# A nanobody interface with a YlbF family regulator

The target was a YlbF family regulator from an unclassified Limosilactobacillus.

Target sequence: MVVNIYDTANEMEEQMNKTQEFTALKKAFADMQADPDSMLLFTKFQSKQMELQKKQQTGQQPTQDEIKEMQDLAQQFSAKPLIKNLMEKEQAMDNMLQQLNEIITGPIRNLYNSVMPNPNQDKDQK

Starting nanobody, numbered sequentially: QVQLVESGGGLVQAGGSLRLSCAASGSIRGFIMAGWYRQAPGKQRELVAAIVRGGVIFYADSVKGRFTLSRDNAKNTVYLQMNSLKPEDTAVYYCNVLADEDYWGQGTQVTVSS

A model of the two together, with the target as the first chain:
Amino acid sequence: MVVNIYDTANEMEEQMNKTQEFTALKKAFADMQADPDSMLLFTKFQSKQMELQKKQQTGQQPTQDEIKEMQDLAQQFSAKPLIKNLMEKEQAMDNMLQQLNEIITGPIRNLYNSVMPNPNQDKDQK
Amino acid sequence: QVQLVESGGGLVQAGGSLRLSCAASGSIRGFIMAGWYRQAPGKQRELVAAIVRGGVIFYADSVKGRFTLSRDNAKNTVYLQMNSLKPEDTAVYYCNVLADEDYWGQGTQVTVSS
């Protein structure tokens, strides 16, 4: 009899909503949304980032002017306290997700290392 | 006082490789952008490579295909793998991380001899 791993994944999703990391992220986002200047700047940065991500998916990189614009937006971004707080909570969330991924992939790494050790599993994989 | 510390520079022959590292001496929060700049004698500082939160990466045309930028989020460290080095790559390389503040390193010399 095999297990359905997705039942466990759905339970983890429910618990994710109750973590301190996610609760703090939601509050930081709500606080930013309540400030028009911060929300406008966040929207500008997010829109440009998404535009450049789409270009990169098609094999293009940003132009020099586009990366300079991102640098200018990033400077303004870093100066807003509500955005700084949001990004700190995003960082904490990312750290948790990376730790979860390490746990979940552990059985696969252990299996391959036990019979064909490969220490070159690299977090910079393409 | 948090400082960025570059390492991995030095003297290398043309065609060789170097790996630059940029690590913070303390806590940096709220990563937005990071990158490497270089300045050769008598020239203006130029952007070599940059990474933006969300994974957008830029390379200057002069290094595209030879240099690879990466970031280790867990160690809060930025790397520049420089392959197929040319004498024209000789410069002081500076790390920049824009996050809760705008952090700059003091630079590391890369010298590529022919």

All structures and binding outcomes described here were predicted by a model rather than measured.

## CDR1 and CDR2

In round 1, the p.Arg29Tyr/p.Ile57Asp variant's predicted affinity sank below that of the starting nanobody, which remained the working design. In CDR1, Arg29 had rested against target Glu88, whereas tyrosine only grazed target Gln91. In CDR2, Asp57 kept the backbone hydrogen bond to target Gln56 and added a side-chain bond, but binder Met33 and Leu47 lost target Ile67.

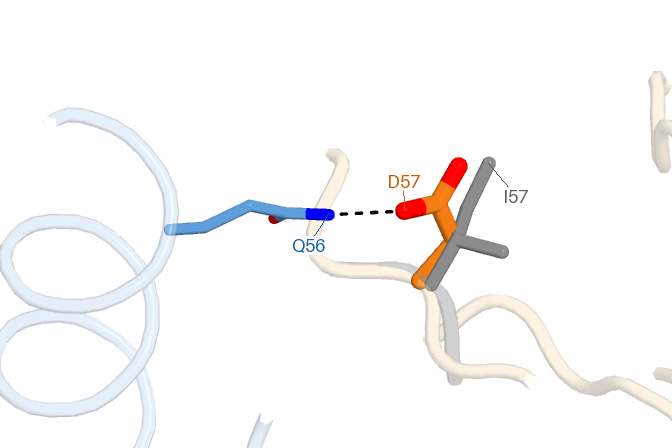
The p.Ile57Asp site beside target Gln56, with the old side chain gray, the new one orange and the target blue. Throughout, dashed lines are the polar contacts of just the one model drawn; a bond that most other predictions lack is treated as absent in the text.

In round 2, p.Ile32Gln/p.Val52Phe was predicted to be very harmful to binding. CDR1's Ile32 had sat against target Phe45, Ala74, Phe77 and Ser78; glutamine kept the aromatic rings and reached target Met87 but lost the rest. CDR2's residue 52 traded target Phe45 for Ile67 and Met70. An amide in a nonpolar patch or crowding by the new ring could have been responsible.

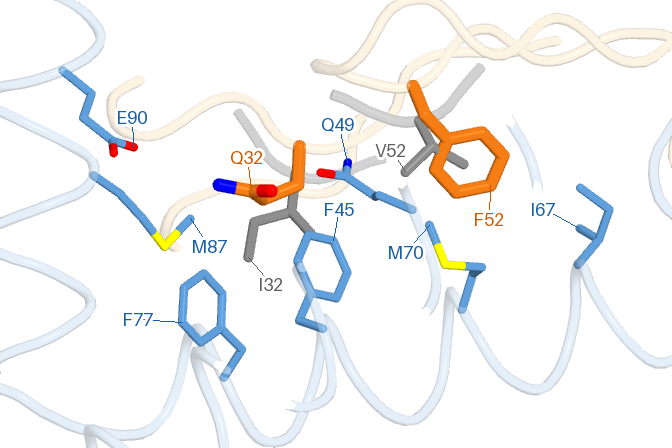
The p.Ile32Gln/p.Val52Phe sites among target Phe45, Ile67, Met70, Phe77 and Met87.

When round 3 introduced p.Arg53His/p.Val56Thr into CDR2, the modelled complex was weaker. Histidine replaced Arg53's salt bridge to target Glu90 with a hydrogen bond and lost target Phe45. Thr56 hydrogen-bonded to target Gln49 and Gln53 but gave up valine's contacts with target Leu52 and Pro62. The new polar bonds apparently did not repay these losses.

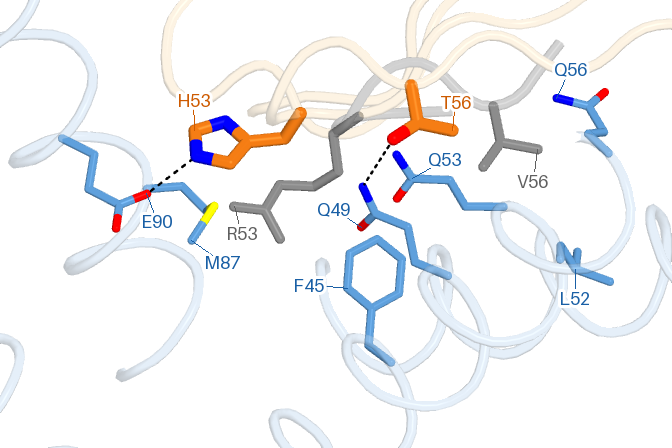
The p.Arg53His/p.Val56Thr sites with target Phe45, Gln49, Leu52, Gln53 and Glu90.

With p.Phe58Thr/p.Tyr59Gly in round 4, binding was expected to weaken sharply. CDR2's Phe58 had lain across target Pro62, Gln64 and Ile67, while Tyr59's backbone bonded to target Gln61. The smaller replacements only skimmed that surface. Removing the ring at 58 probably left it poorly covered, and glycine may have loosened the backbone.

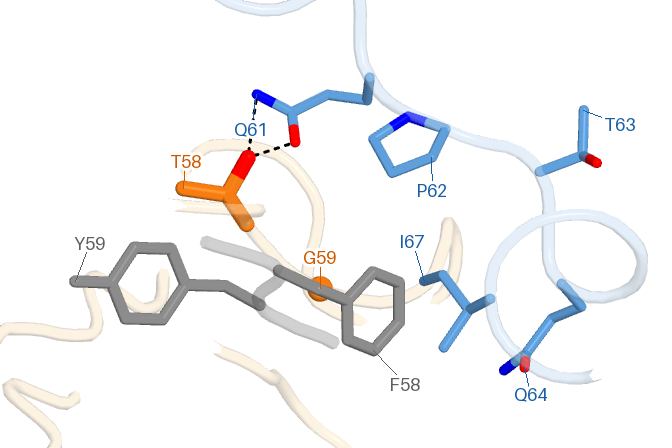
The p.Phe58Thr/p.Tyr59Gly sites with target Gln61, Pro62, Gln64 and Ile67.

## Binder Arg53 and its CDR2 neighbours

In silico, round 5's p.Arg53Gln/p.Asp102Tyr variant declined steeply in affinity. Glutamine removed the charge that paired with target Glu90, while CDR3's Asp102 had only brushed target Gln75. The variant could not be placed reliably on the target, so no new contacts were available to explain the result.

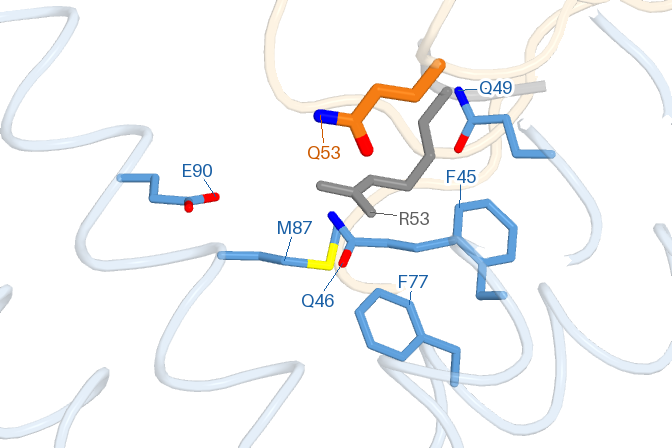
The p.Arg53Gln site with target Phe45, Gln49, Met87 and Glu90.

In round 6, the p.Arg53Lys/p.Phe58Asp/p.Tyr59His/p.Asp102Tyr variant's predicted affinity fell far below the working design's. Again, no dependable binding arrangement emerged. Lysine preserved the positive charge, but Asp58 put a carboxylate where a ring had covered target Pro62 and Ile67. That was a plausible cost, though inseparable from the other mutations.

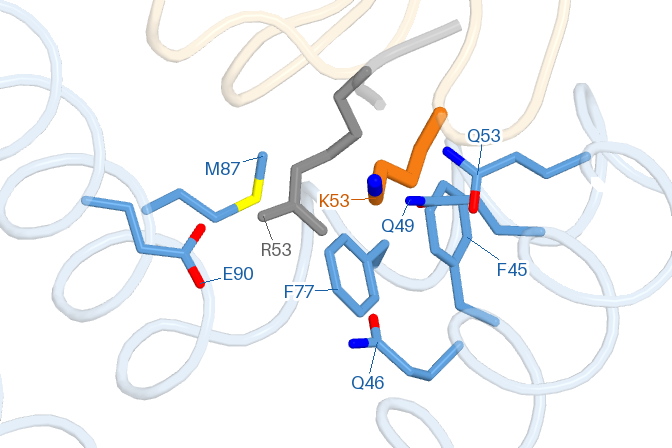
The p.Arg53Lys site, with the variant laid onto the earlier design's pose, near target Phe45, Gln49 and Glu90.

In round 7, p.Arg53Ser/p.Asp100Tyr was computed to be harmful to binding. Ser53 hydrogen-bonded to target Gln49 but no longer reached target Phe45, Met87 or Glu90. In CDR3, Tyr100 exchanged a backbone bond to target Lys84 for contact along target Lys84, Met87, Glu88 and Gln91. This broader coverage seemingly failed to compensate.

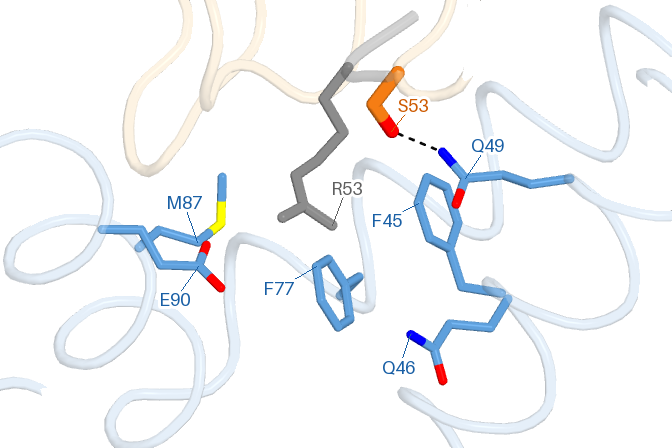
The p.Arg53Ser site with target Phe45, Gln49, Met87 and Glu90.

When round 8 introduced p.Arg53Thr/p.Ile57Asp, the modelled complex was much weaker. Thr53 retained target Phe45 and Gln49 but lost target Met87 and the Glu90 salt bridge. Asp57 made only the existing backbone bond to target Gln56. Both Asp57 variants had now fared poorly, although neither isolated that mutation.

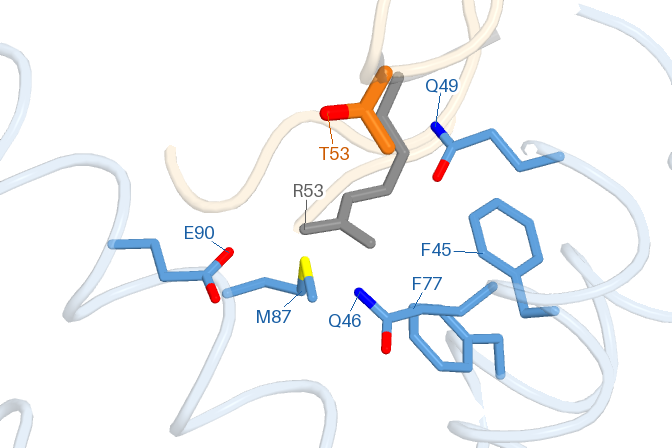
The p.Arg53Thr site with target Phe45, Gln49, Met87 and Glu90.

With p.Gly55Ser/p.Phe58Arg/p.Tyr59Trp/p.Asp102Gln in round 9, binding was expected to weaken greatly. Binder Gly55 and Asp102 had made only glancing contact, whereas Phe58 and Tyr59 had held the target's Gln61–Pro62 loop. A charge at 58 was again a suspect, but the complex was too uncertain to show a cause.

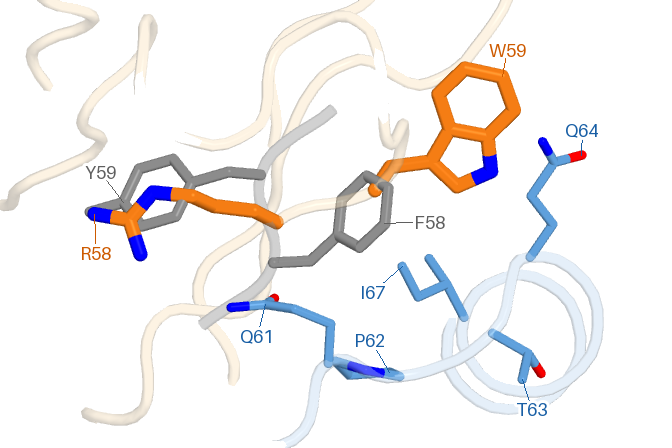
The p.Phe58Arg/p.Tyr59Trp sites with target Gln61, Pro62, Gln64 and Ile67.

## Around target Phe77 and Met87

In silico, round 10's p.Ile32Val/p.Ile57Leu variant improved in affinity and became the working design. Val32 kept isoleucine's partners, target Phe45, Ala74, Phe77 and Ser78, and gained target Met87 as binder Arg53 released it. Leu57 preserved the backbone bond to target Gln56, which binder Gly55 now also bonded, and binder Val52 reached target Met70. These conservative mutations may together have let the loops settle more snugly.

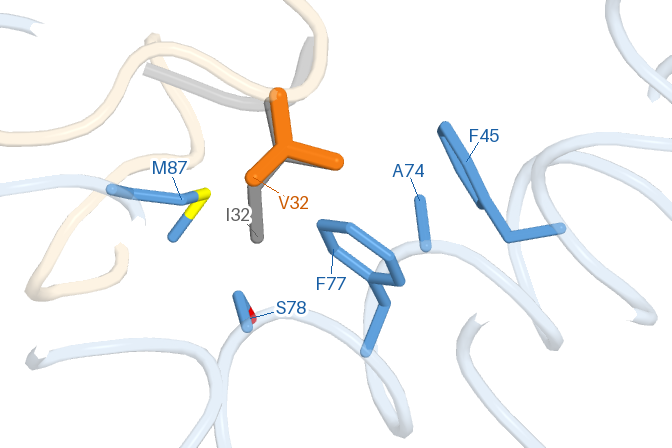
The p.Ile32Val site among target Phe45, Ala74, Phe77, Ser78 and Met87.

In round 11, the p.Arg29Thr/p.Gly30Tyr/p.Phe31Ile/p.Asp100Tyr variant's predicted affinity sank far below the new working design's. Thr29 lost the salt bridge that arginine now made with target Glu88. Tyr30 reached target Met87, Ile31 had no lasting contact, and Tyr100 bonded to target Ser78 while forfeiting the backbone bond to target Lys84. Phe31 had hardly met the target, so any cost there may have involved CDR1's shape.

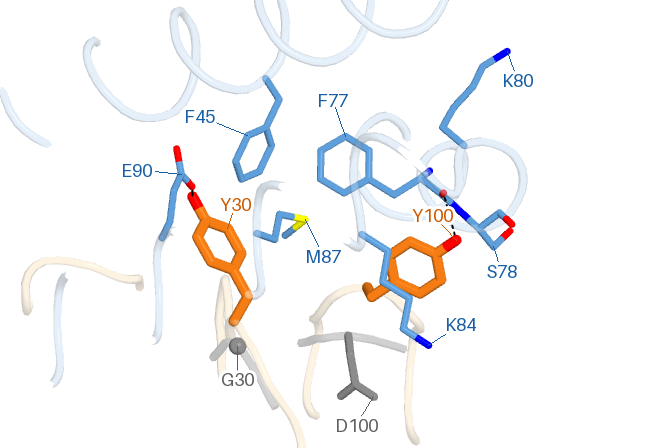
The p.Gly30Tyr/p.Asp100Tyr sites, with the old binder laid onto the new pose, near target Ser78, Lys84 and Met87.

In round 12, p.Val32Gln/p.Ala99Tyr was predicted to be severely harmful to binding. Gln32 lost target Phe45, Ser78 and Met87. In CDR3, Tyr99 formed hydrogen bonds to target Ser78, Met87 and Gln91 that alanine had lacked, but binder Arg29 lost its salt bridge. This repeat of a large drop with Gln32 suggested that the patch preferred a nonpolar side chain.

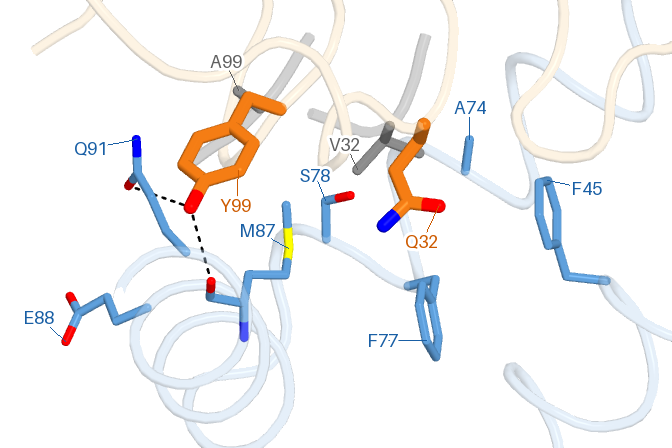
The p.Val32Gln/p.Ala99Tyr sites with target Phe45, Phe77, Ser78, Met87 and Gln91.

When round 13 introduced p.Gly30Leu/p.Ala99Thr/p.Asp100Ser/p.Glu101Asp, the modelled complex was tighter, and all four mutations joined the working design. Where glycine had offered little, Leu30 lay against target Glu90, Gln91 and Asp94, and binder Arg29 moved its salt bridge from target Glu88 to Asp94. Thr99 gained a backbone bond to target Ser78, while Ser100 kept the one to target Lys84 and touched target Met87. Asp101 formed a salt bridge with that lysine, which glutamate had only grazed. Both loops seemed better seated, but no single mutation could be credited.

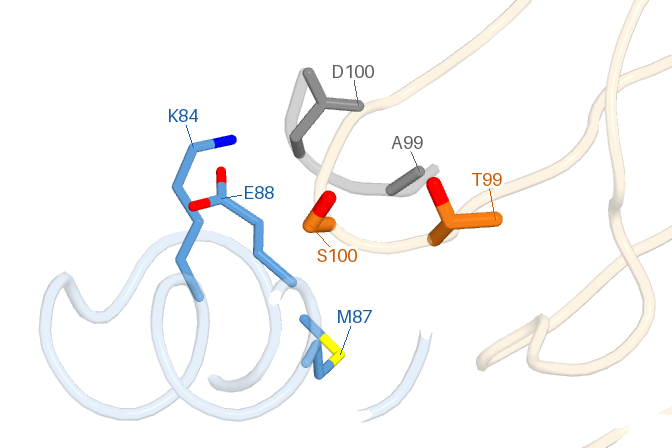
The p.Ala99Thr/p.Asp100Ser sites with target Lys84, Met87 and Glu88.

## CDR3 and the CDR2 flank

With p.Ala34Leu/p.Phe58Leu/p.Thr99Ser/p.Asp101Gly in round 14, binding was expected to persist about unchanged, and the working design was kept. CDR1's residue 34 made no stable target contact in either form. Leu58 still covered target Pro62 and Ile67 and traded target Gln64 for Met70, suggesting that an aliphatic group could serve there. Ser99 and Gly101 lost the bonds to target Ser78 and Lys84, perhaps offset by gains such as binder Val52 meeting target Phe45.

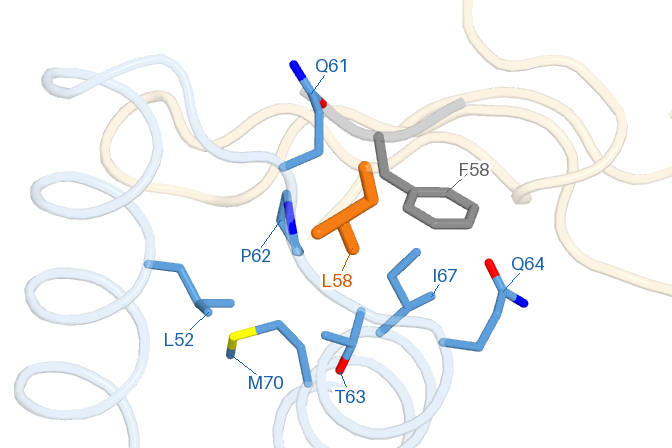
The p.Phe58Leu site with target Pro62, Gln64, Ile67 and Met70.

In silico, round 15's p.Val32Thr/p.Phe58Ala/p.Thr99Arg/p.Asp102Leu variant declined sharply in affinity. Thr32, similar to valine in size but polar, lost target Phe77 and Met87, and Ala58 lost target Gln64. Arg99 kept the backbone bond to target Ser78, while Leu102 gave up a hydrogen bond that aspartate had by then formed with target Gln75. Thinner nonpolar packing was a likely cause, and the return of binder Arg53's salt bridge to target Glu90 did not rescue the variant.

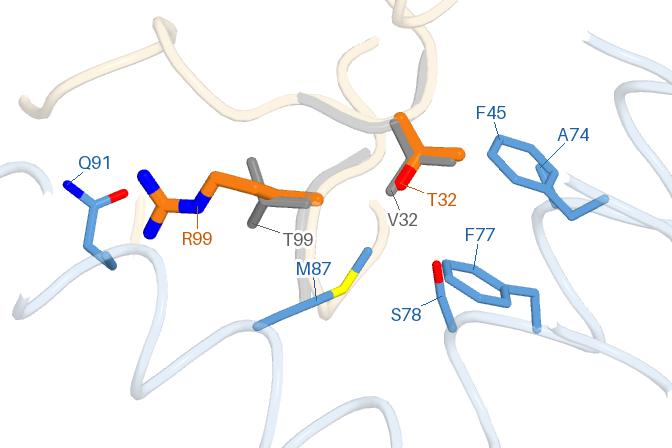
The p.Val32Thr/p.Thr99Arg sites with target Phe45, Ala74, Phe77, Ser78 and Met87.

In round 16, the p.Arg29Ser/p.Gly54Val/p.Leu57Pro/p.Leu98Glu variant's predicted affinity dropped far below the working design's. Ser29 reduced the salt bridge with target Asp94 to a hydrogen bond. Val54 and Pro57 lost their backbone bonds to target Gln53 and Gln56, plausibly because valine restricts the backbone and proline lacks an amide hydrogen. In CDR3, Glu98 bonded to target Ser78 but lost leucine's contact with target Ala74 and Gln75.

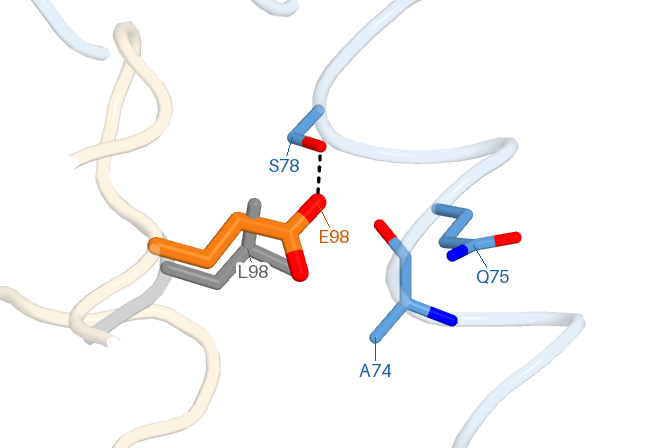
The p.Leu98Glu site with target Ala74, Gln75 and Ser78.

## The whole interface

The best design came from round 13 and carried p.Gly30Leu/p.Ile32Val/p.Ile57Leu/p.Ala99Thr/p.Asp100Ser/p.Glu101Asp. Its predicted binding was far better than the starting nanobody's, and its interface was modelled with confidence.

Final sequence: QVQLVESGGGLVQAGGSLRLSCAASGSIRLFVMAGWYRQAPGKQRELVAAIVRGGVLFYADSVKGRFTLSRDNAKNTVYLQMNSLKPEDTAVYYCNVLTSDDYWGQGTQVTVSS

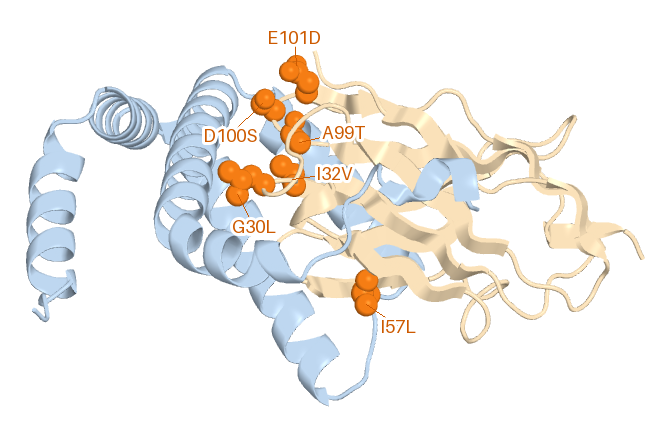
The whole final complex, with the target pale blue, the binder pale orange and side chains that differ from the start as orange spheres.

Because mutations always came in groups, preferences at single positions remained inferences. The predictions favored a nonpolar core on the binder: a compact aliphatic residue at 32 against target Phe45 and Phe77, and phenylalanine or leucine at 58 over target Pro62 and Ile67, supported by Met33, Val56 and Leu98. They also favored a CDR2 backbone able to bond to target Gln49, Gln53, Gln56 and Gln61, with Gly54, Gly55 and Leu57 in place. Every variant replacing binder Arg53 fared worse, although the best design lacked its salt bridge.

At the rim, the favored binder set Arg29 beside a target acid, Leu30 against target Glu90, Gln91 and Asp94, and small polar residues at 99 and 100. Its Asp101 paired with target Lys84 but appeared dispensable. The predictions disfavored variants with polar residues at 32, small or charged ones at 58, aspartate or proline at 57, or tyrosine at 99 or 100, even when new hydrogen bonds appeared.